Designing a minibinder for a Rikenellaceae S33 protein

The target is a serine aminopeptidase S33 domain-containing protein from Rikenellaceae.

Target sequence: MNLTETILPMPDDYEGKVIATLLRADSTAPSDRAVLYLHGYIDYFFQTHMAERFAGEEWNFYALDLRKYGRSLLPHQHAYYCRDLHEYFPEIDAALERIASDGNTDITLLGHSTGGLIAALYAAQGRERMKVNRLVLNSPFFAFNVGWFKRAVAVPAAAWLSRLMPYAAKRNELSPLYYVSVHRSMKGEWDFDPRLKPRQGVPLYFAWLGAIRRGQHQLRRGLHLEIPVLVMHSARSSRPRIWNDGCMRTDIVLNVADIRRYGWKLGDDVTDVAVEGGLHDLVLSRAEVRERVFKVMTEWMNEHTNQINH

Starting binder sequence: MTEEDYEALFETPAFKELAKRKDSLSKEEIKNLLLEIISKFYIERYGTSEENMKDLGYYLAAIRELFN

Predicted structure:
Amino acid sequence: MNLTETILPMPDDYEGKVIATLLRADSTAPSDRAVLYLHGYIDYFFQTHMAERFAGEEWNFYALDLRKYGRSLLPHQHAYYCRDLHEYFPEIDAALERIASDGNTDITLLGHSTGGLIAALYAAQGRERMKVNRLVLNSPFFAFNVGWFKRAVAVPAAAWLSRLMPYAAKRNELSPLYYVSVHRSMKGEWDFDPRLKPRQGVPLYFAWLGAIRRGQHQLRRGLHLEIPVLVMHSARSSRPRIWNDGCMRTDIVLNVADIRRYGWKLGDDVTDVAVEGGLHDLVLSRAEVRERVFKVMTEWMNEHTNQINH
Amino acid sequence: MTEEDYEALFETPAFKELAKRKDSLSKEEIKNLLLEIISKFYIERYGTSEENMKDLGYYLAAIRELFN
């Protein structure tokens, strides 16, 4: 499969030069329908099997490496850093404009994890949101999966501090178990680049915590989306201390109850699908599970080919 | 604290003055001023009930830890 890369130059931000990178895989048959994929935190587009599946289902596939991620990370930047999730809107605007100019009149916005939160906010507030016909969310990051003290006390306090000290950070304490579940060198199937999606060593910026918190609060007040929304997540969450085979069949990053709870606040036309045996990134699940995921996505997308829910 | 209170804190004269001066202050000075600003704002807005003072204590402790 051939992926075309296009650099999208962006206005400078508070760290200087900014780019985003748009990747394209054409549908195998002629099509005027497209998917735009947004990745999550400490991530980038590498899921070529997803691009192949959509291309084989008459969807032109696009993926966006957001500013300061993956192919879009420049040497002068703090990797994965943001102060507000609206900072990503310019490259989503440019991507949607490019996708439309390529002849696509029917666009589905697909977001995973943090990219799911960004996609939902964009569908409500983005300049080019009228180009988005459907929203598909893969384990969207609608709530922090942490205990009461961190959620109610530590995160707000970090957000306060970040307004005075924008680069204040602490050591990131993310469990390594998800990396173990997904990387081919460990227990997983996927050969993503650890330089672009590292296992550890990424500072946890307090500004990022604040940006996420504000985005989640906006969502909880109701986004009033008028387009159809599909929210997908694993059927179960778990929080193991030691890797076991159950890590391959549950979401060990997010609490799926939070995803379901807040997903209903997105709008009037929300479909929630729990995937038995799903991982956090549903399309990285074992073969029979990810096949069900793609079937649900493509069938739902085909069933919602118009915007009758205005 | 609500998101409205959070935003109101940033609009106080005390917080704005701290933000103007932060590059001329030590990390310890910023911490102490921020703790004072948050304490005054919180007490003024929520009062000094036992429950509120307990919650304020949690916020102040979290901020102190973040400077370590």
């Amino acid at each position: 499969m051939n992926l075309t890369e296009t650099i999208l130059p962006m206005p400078d931000d508070y760290e200087g030069k900014v780019i985003a990178t748009l990747l394209r895989a054409d549908s195998t048959a002629p099509s005027d329908r497209a998917v735009l994929y947004l990745h999550g935190y400490i991530d980038y587009f590498f899921q070529t099997h997803m691009a192949e599946r959509f291309a084989g289902e008459e969807w032109n596939f696009y993926a966006l490496d957001l500013r300061k991620y993956g192919r879009s990370l420049l040497p002068h930047q703090h990797a994965y850093y943001c102060r507000d999730l609206h900072e990503y809107f310019p490259e989503i605007d440019a991507a949607l404009e490019r996708i439309a100019s390529d002849g696509n009149t029917d666009i589905t916005l697909l977001g995973h994890s943090t990219g799911g939160l960004i996609a939902a906010l964009y569908a409500a507030q983005g300049r080019e949101r009228m180009k988005v016909n459907r929203l598909v969310l893969n384990s969207p990051f609608f709530a922090f999966n942490v205990g009461w003290f961190k959620r109610a006390v530590a995160v707000p306090a970090a957000a306060w501090l970040s307004r005075l000290m924008p680069y204040a950070a602490k050591r990131n304490e993310l469990s390594p178990l998800y990396y173990v579940s997904v990387h081919r060198s460990m227990k997983g199937e996927w050969d993503f680049d650890p330089r672009l999606k590292p296992r550890q060593g990424v500072p946890l910026y307090f500004a990022w915590l604040g940006a996420i918190r504000r985005g989640q609060h906006q969502l909880r007040r109701g986004l009033h989306l008028e387009i159809p929304v599909l929210v997908m997540h694993s059927a179960r969450s778990s929080r193991p201390r030691i890797w076991n085979d159950g890590c391959m069949r549950t979401d060990i990053v997010l609490n799926v109850a939070d995803i379901r709870r807040y997903g209903w606040k997105l709008g009037d036309d929300v479909t929630d699908v729990a995937v038995e045996g799903g991982l956090h990134d549903l399309v990285l699940s074992r073969a029979e599970v990810r096949e069900r995921v793609f079937k649900v996505m493509t069938e739902w997308m085909n069933e919602h080919t118009n915007q009758i829910n205005h | 604290m609500t998101e409205e209170d959070y935003e109101a804190l940033f609009e106080t004269p005390a917080f704005k003055e701290l933000a103007k001066r932060k590059d001329s202050l030590s990390k310890e000075e910023i911490k102490n001023l921020l703790l004072e600003i948050i304490s005054k704002f919180y007490i003024e807005r929520y009062g000094t009930s036992e429950e509120n003072m307990k919650d304020l204590g949690y916020y102040l402790a979290a901020i102190r830890e973040l400077f370590n």

Nothing here is measured in an experiment; all structures and binding effects are computational predictions.

We begin with K22V in the binder's helix 2, plus Y58E and Y59W in helix 4. K22 rests on target L164, Y58 on target W148, F149 and V153, and Y59 on target V153 and W160. Which word fits this variant's predicted binding, stronger or weaker?

Weaker. No reliable bound arrangement emerges. Putting a charge against the target's aromatic rings is a plausible cause, but the three changes cannot be separated. The starting design remains the template, meaning the best design so far, on which each step builds.

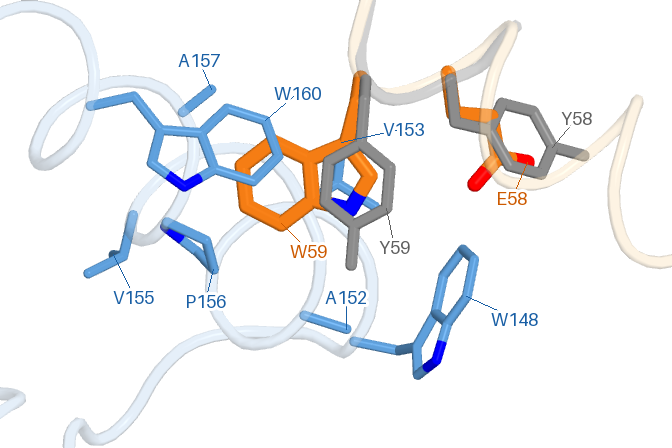
Y59W and Y58E, overlaid on the earlier pose near target W148, V153 and W160, with old side chains gray, new ones orange and target residues blue. Only one of the repeated predictions is pictured each time, with dashes for its possible hydrogen bonds; only those that persist from model to model count as bonds in the text.

Further along helix 4, E65 has no stable contact with the target. Is E65F predicted to gain affinity?

Yes, by a large margin, and it enters the template. F65 lies against target A154 and K170, with a backbone hydrogen bond to K170. Binder I30, A61 and N68 also pick up contacts with target M165, F149 and K170, respectively. The ring probably covers nonpolar surface that glutamate suits poorly.

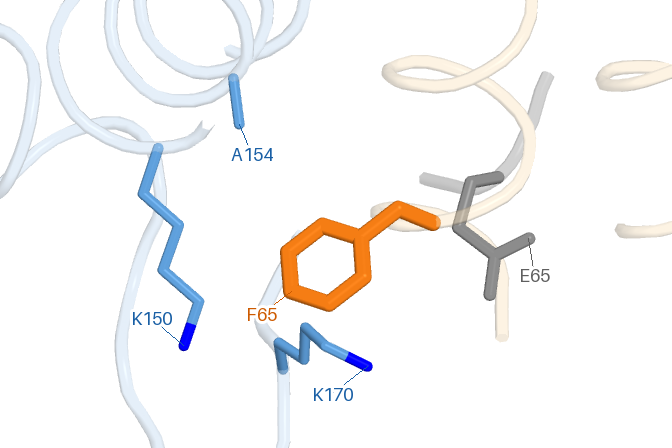
E65F beside target K150, A154 and K170.

Binder A62, in helix 4, touches target V153, while F65 meets target A154 and K170, and the terminal N68 makes a backbone hydrogen bond to that lysine. If we introduce A62M, F65Y and N68Y, should we expect improvement?

No, expect a steep decline, so the template stays. M62 meets target F149 and A154, Y65 keeps only target K170, and Y68 just grazes it. Binder Y58 loses target W148. The longer side chain at 62 may displace the helix, though this step alone cannot assign blame.

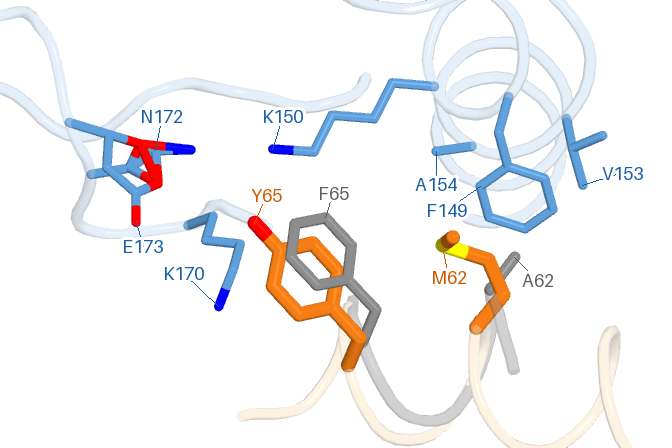
A62M and F65Y near target F149, V153, A154 and K170.

In helix 2, F15 leans on target L164. Would one expect F15W to bind less well than the template?

Yes, weaker binding is predicted, and the change is dropped. W15 reaches both target L161 and L164, but binder F67 loses L161, binder L34 shifts from L164 to L161, and N68 loses its hydrogen bond to target K170. The larger ring seems to gain its contact at the expense of other binder residues.

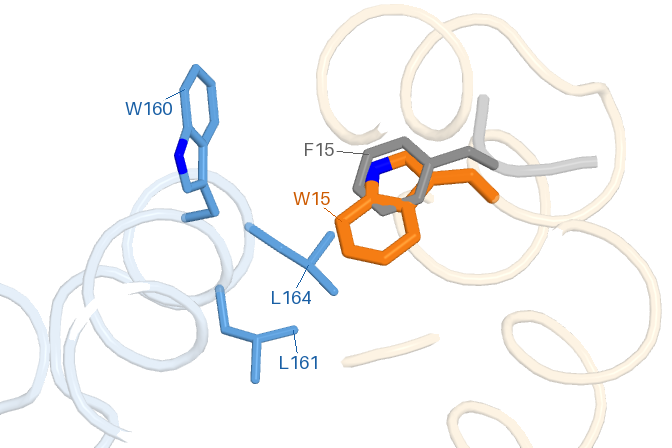
F15W with target W160, L161 and L164.

Now take F65Y alone, adding a hydroxyl to the ring that sits on target A154 and K170. How would it change the modelled interaction?

It would likely leave the predicted strength about the same, and F65 stays. Y65 adds contacts with target K150 and E173, including a hydrogen bond to E173, while binder L18 and L34 lose target L164. These gains and losses may cancel. The result suggests that the earlier triple's decline involves A62M or N68Y.

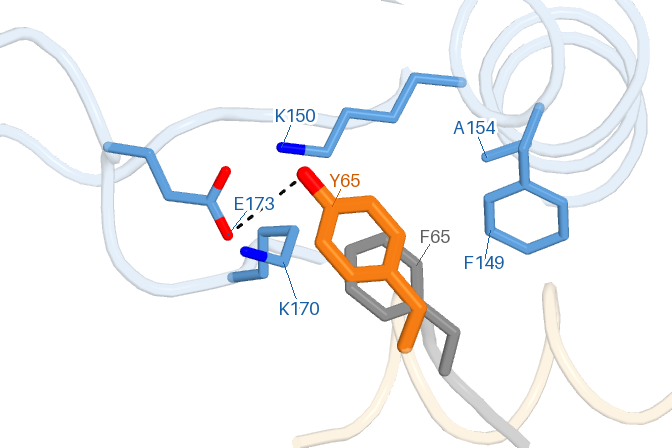
F65Y among target K150, A154, K170 and E173.

The next step combines F10M in helix 1 with A61L and F67V in helix 4. F10 touches target W160 and R163, A61 target F149, and F67 target L161 and M165. Is predicted binding stronger or weaker?

Neither; it is about equal, and the template stands. M10 and L61 keep the same partners, while V67 holds only target L161, and a few contacts nearby slip away. All three replacements remain hydrophobic, which may be why the set is tolerated.

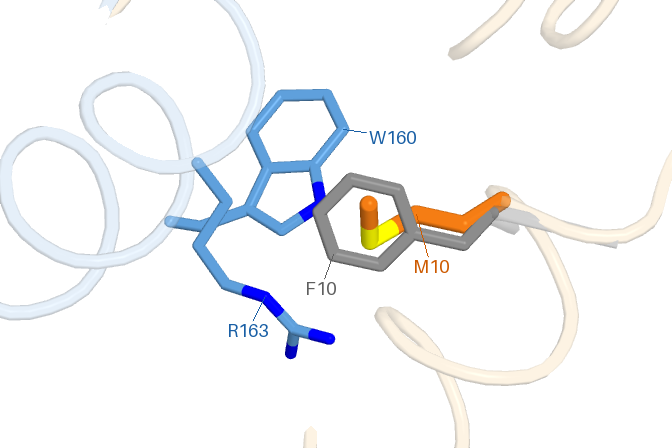
F10M next to target W160 and R163.

Near the start of helix 1, E3 forms a salt bridge with target R213. Does E3D raise the computed affinity?

Yes, computed affinity improves, and D3 joins the template. The salt bridge survives, and binder Y6 gains contacts with target P156 and A157 and a backbone hydrogen bond to target W160, although I30 loses target M165. Aspartate carries the same charge on a shorter side chain, so it may draw helix 1 closer.

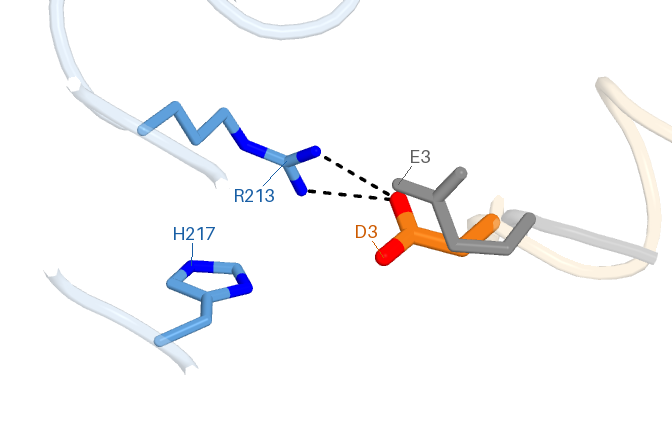
E3D with target R213 and H217.

Y46, in the binder's helix 3, makes no lasting contact with the target. Should we expect Y46H to improve the binder?

No, expect no meaningful difference, so Y46 is retained. Binder F65 gains target K150 and I38 loses target W160, but H46 itself has no steady partner on the target, which probably explains why the swap matters so little.

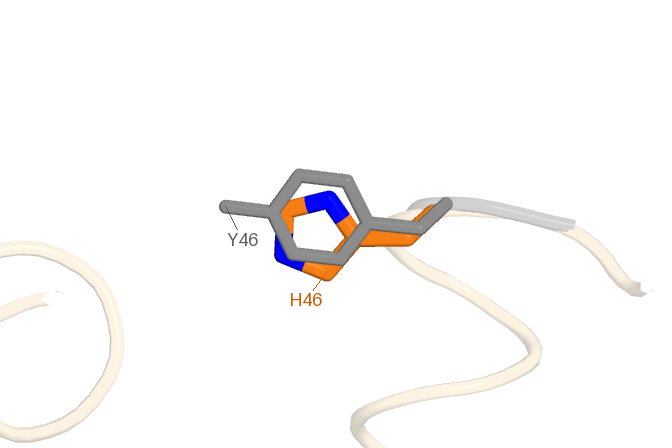
Y46H, with no target residue near enough to draw.

Back in helix 4, A61 touches target F149. Would one expect poorer binding from A61V?

Yes, poorer binding is predicted, and alanine stays. V61 still touches target F149, but F65 loses target A154 and Y6 loses its hydrogen bond to target W160. Valine branches right beside the backbone and suits helices less well than alanine, so it may disturb how this helix sits.

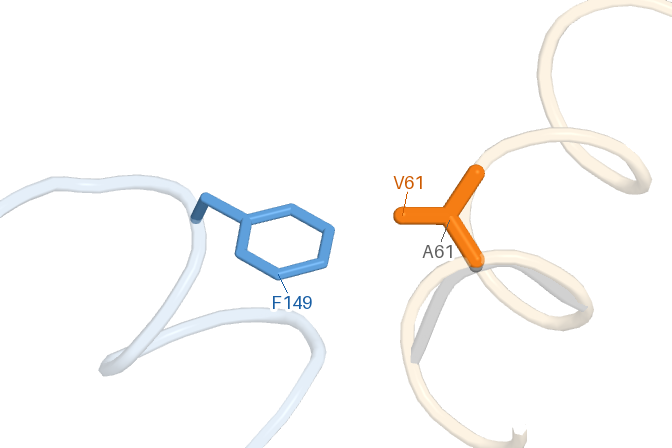
A61V beside target F149.

Consider F10S, F15M and Y59A together, in helices 1, 2 and 4. In the template, F10 contacts target W160 and R163, F15 target W160 and L164, and Y59 target V153. What would these changes do to the predicted interaction?

They would strengthen it, and all three are carried forward. S10 hydrogen bonds to target W160, M15 lies against the same residue, and A59 scarcely reaches target V153. Binder F65 also gains target F149. Smaller side chains may let the binder settle around the bulky tryptophan, but no single change can take the credit.

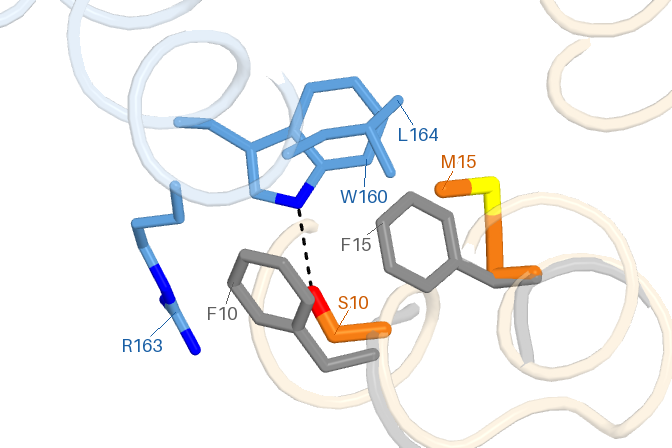
F10S and F15M around target W160, R163 and L164.

In helix 1, E7 now forms a salt bridge with target R163 and L9 touches target W160; in helix 4, A62 rests on target V153. With E7V, L9K and A62E, is modelled binding stronger or weaker?

Much weaker, with no convincing bound structure, and the template is kept. The set removes a salt-bridging charge and puts new charges at two nonpolar contacts. Burying those charges is probably costly, though each change's share is unknown.

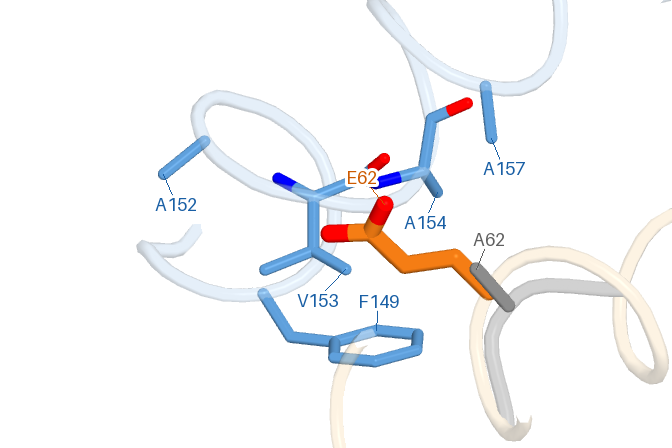
A62E, overlaid on the earlier pose near target F149, V153, A154 and A157.

E7G, on its own, removes the side chain that pairs with target R163. Is a gain in affinity predicted?

No, predicted affinity is essentially unchanged, and E7 remains. G7 makes no stable target contact, so the salt bridge appears to contribute little, perhaps because water competes for both charges.

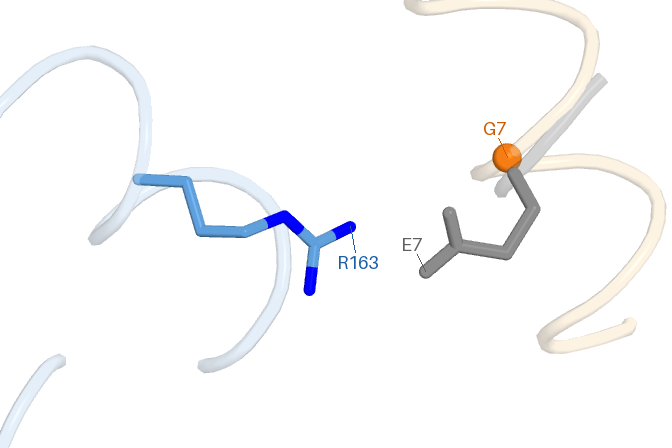
E7G near target R163.

Suppose we introduce only A62L, where helix 4 meets target V153. Should we expect a better binder?

No, expect a large decline; the template keeps alanine. L62 touches target V153, A154 and A157, yet Y58 loses target W148 and F149, and A61 also loses F149. Leucine probably acts as a wedge, lifting the neighboring turn off the target. That would fit the poor predictions for the sets containing A62M and A62E.

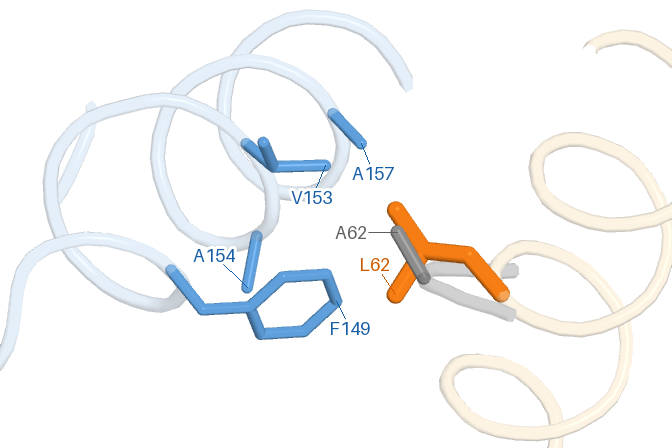
A62L among target F149, V153, A154 and A157.

One position earlier, A61L alone replaces the alanine facing target F149. Would one expect this variant to bind less well than the template?

No, comparable binding is predicted, and the template stays as it is. L61 keeps the contact with target F149. Position 61 apparently has room for leucine, so valine's trouble there more likely reflects shape than size, although the two are tested on different templates.

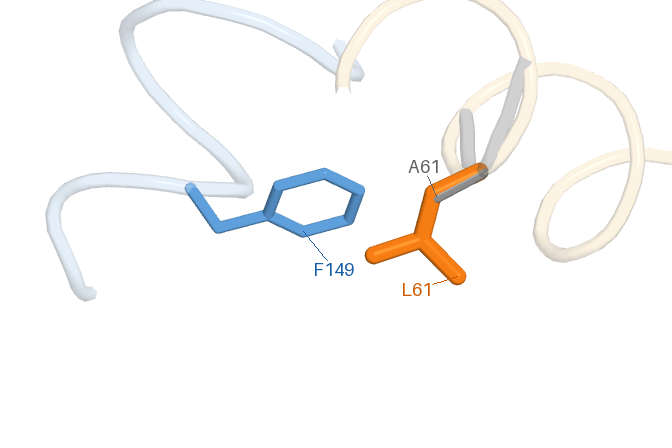
A61L beside target F149.

E7Q puts a neutral amide in place of the helix 1 charge paired with target R163. How would that alter the computed interaction?

It likely wouldn't alter its predicted strength, and the change is not kept. Q7 hydrogen bonds to target R163 in place of the salt bridge. Together with the glycine result, this suggests that a charge here is optional.

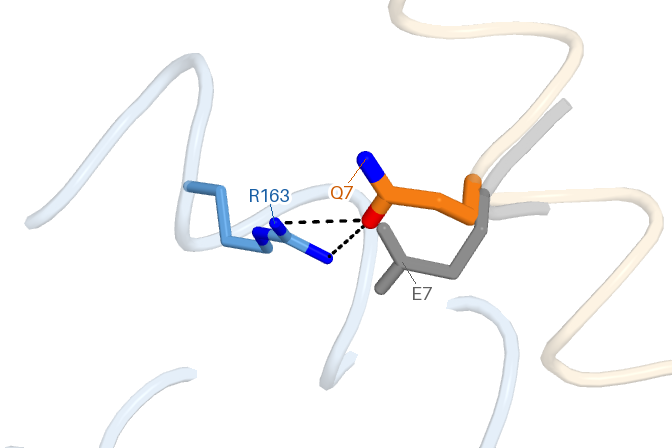
E7Q next to target R163.

Take Y6F in helix 1 with F65Y and L66Q in helix 4. Y6 touches target A157 and W160, F65 covers target F149, K150, A154 and K170, and L66 sits against target A157, A158 and F206. Which describes the predicted binding, stronger or weaker?

Far weaker, so none of these changes is kept. F6 retains the old partners, but Y65 loses target F149, K150 and the backbone hydrogen bond to K170. Q66 hydrogen bonds to the backbone of target A154 while lying among target A158, L161 and F206. Since F65Y alone makes little difference on an earlier template, a polar amide in this greasy site is the likeliest cause, though L66Q is not tested separately.

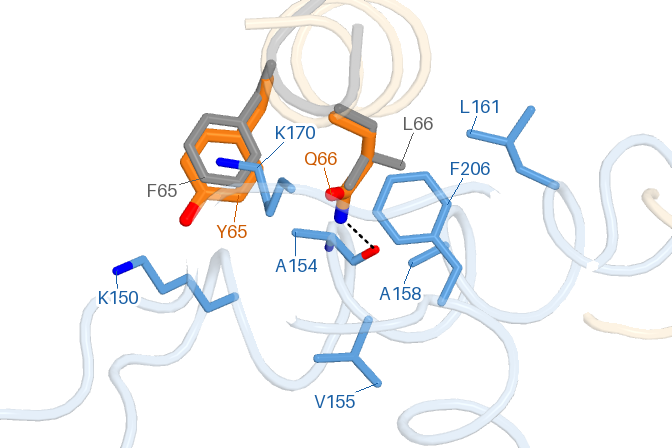
L66Q and F65Y near target A154, A158, L161, K170 and F206.

Now combine E50P and Y58F in helix 4 with N68D at the binder's tip. E50 has no steady target partner, Y58 lies on target W148, F149 and V153, and N68 has a backbone hydrogen bond to target K170. Does this set raise the predicted affinity?

No, predicted affinity is about the same, leaving the template in place. P50 stays off the interface, F58 keeps the same partners, and D68 keeps the backbone bond. The ring at 58 probably matters more than its hydroxyl.

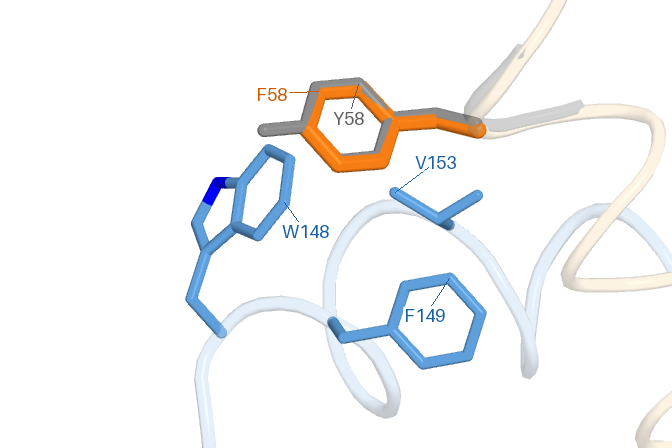
Y58F against target W148, F149 and V153.

The best design overall carries E3D, F10S, F15M, Y59A and E65F, and is predicted to bind far better than the starting design.

Final binder sequence: MTDEDYEALSETPAMKELAKRKDSLSKEEIKNLLLEIISKFYIERYGTSEENMKDLGYALAAIRFLFN

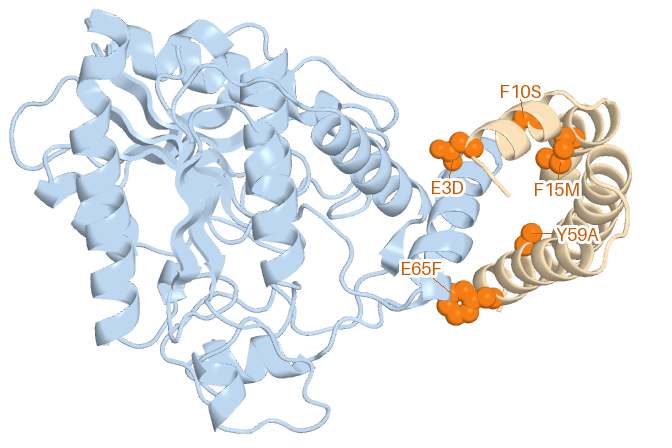
The final complex, with the target pale blue, the binder pale orange and the side chains that differ from the start as orange spheres.

The predictions favor a mostly nonpolar helix 4 lying close against the target. It does best with aromatic rings at 58, on target W148, F149 and V153, and at 65, by target A154 and K170. Between them, 62 is best left as alanine, while 61 accepts alanine or leucine. Hydrophobic side chains suit 66, against target A158 and F206, and 67, against target L161.

Around target W160, the predictions favor binder Y6, L9, L34 and I38 together with serine at 10 and methionine at 15, the last two supported only as a set with alanine at 59. Aspartate at 3 is the preferred partner for target R213, whereas the salt bridge from binder position 7 appears dispensable. The predictions argue against bulk at 62, valine at 61 and tryptophan at 15, and, less certainly because these come in combinations, against charges at 9, 58 or 62 and a polar side chain at 66.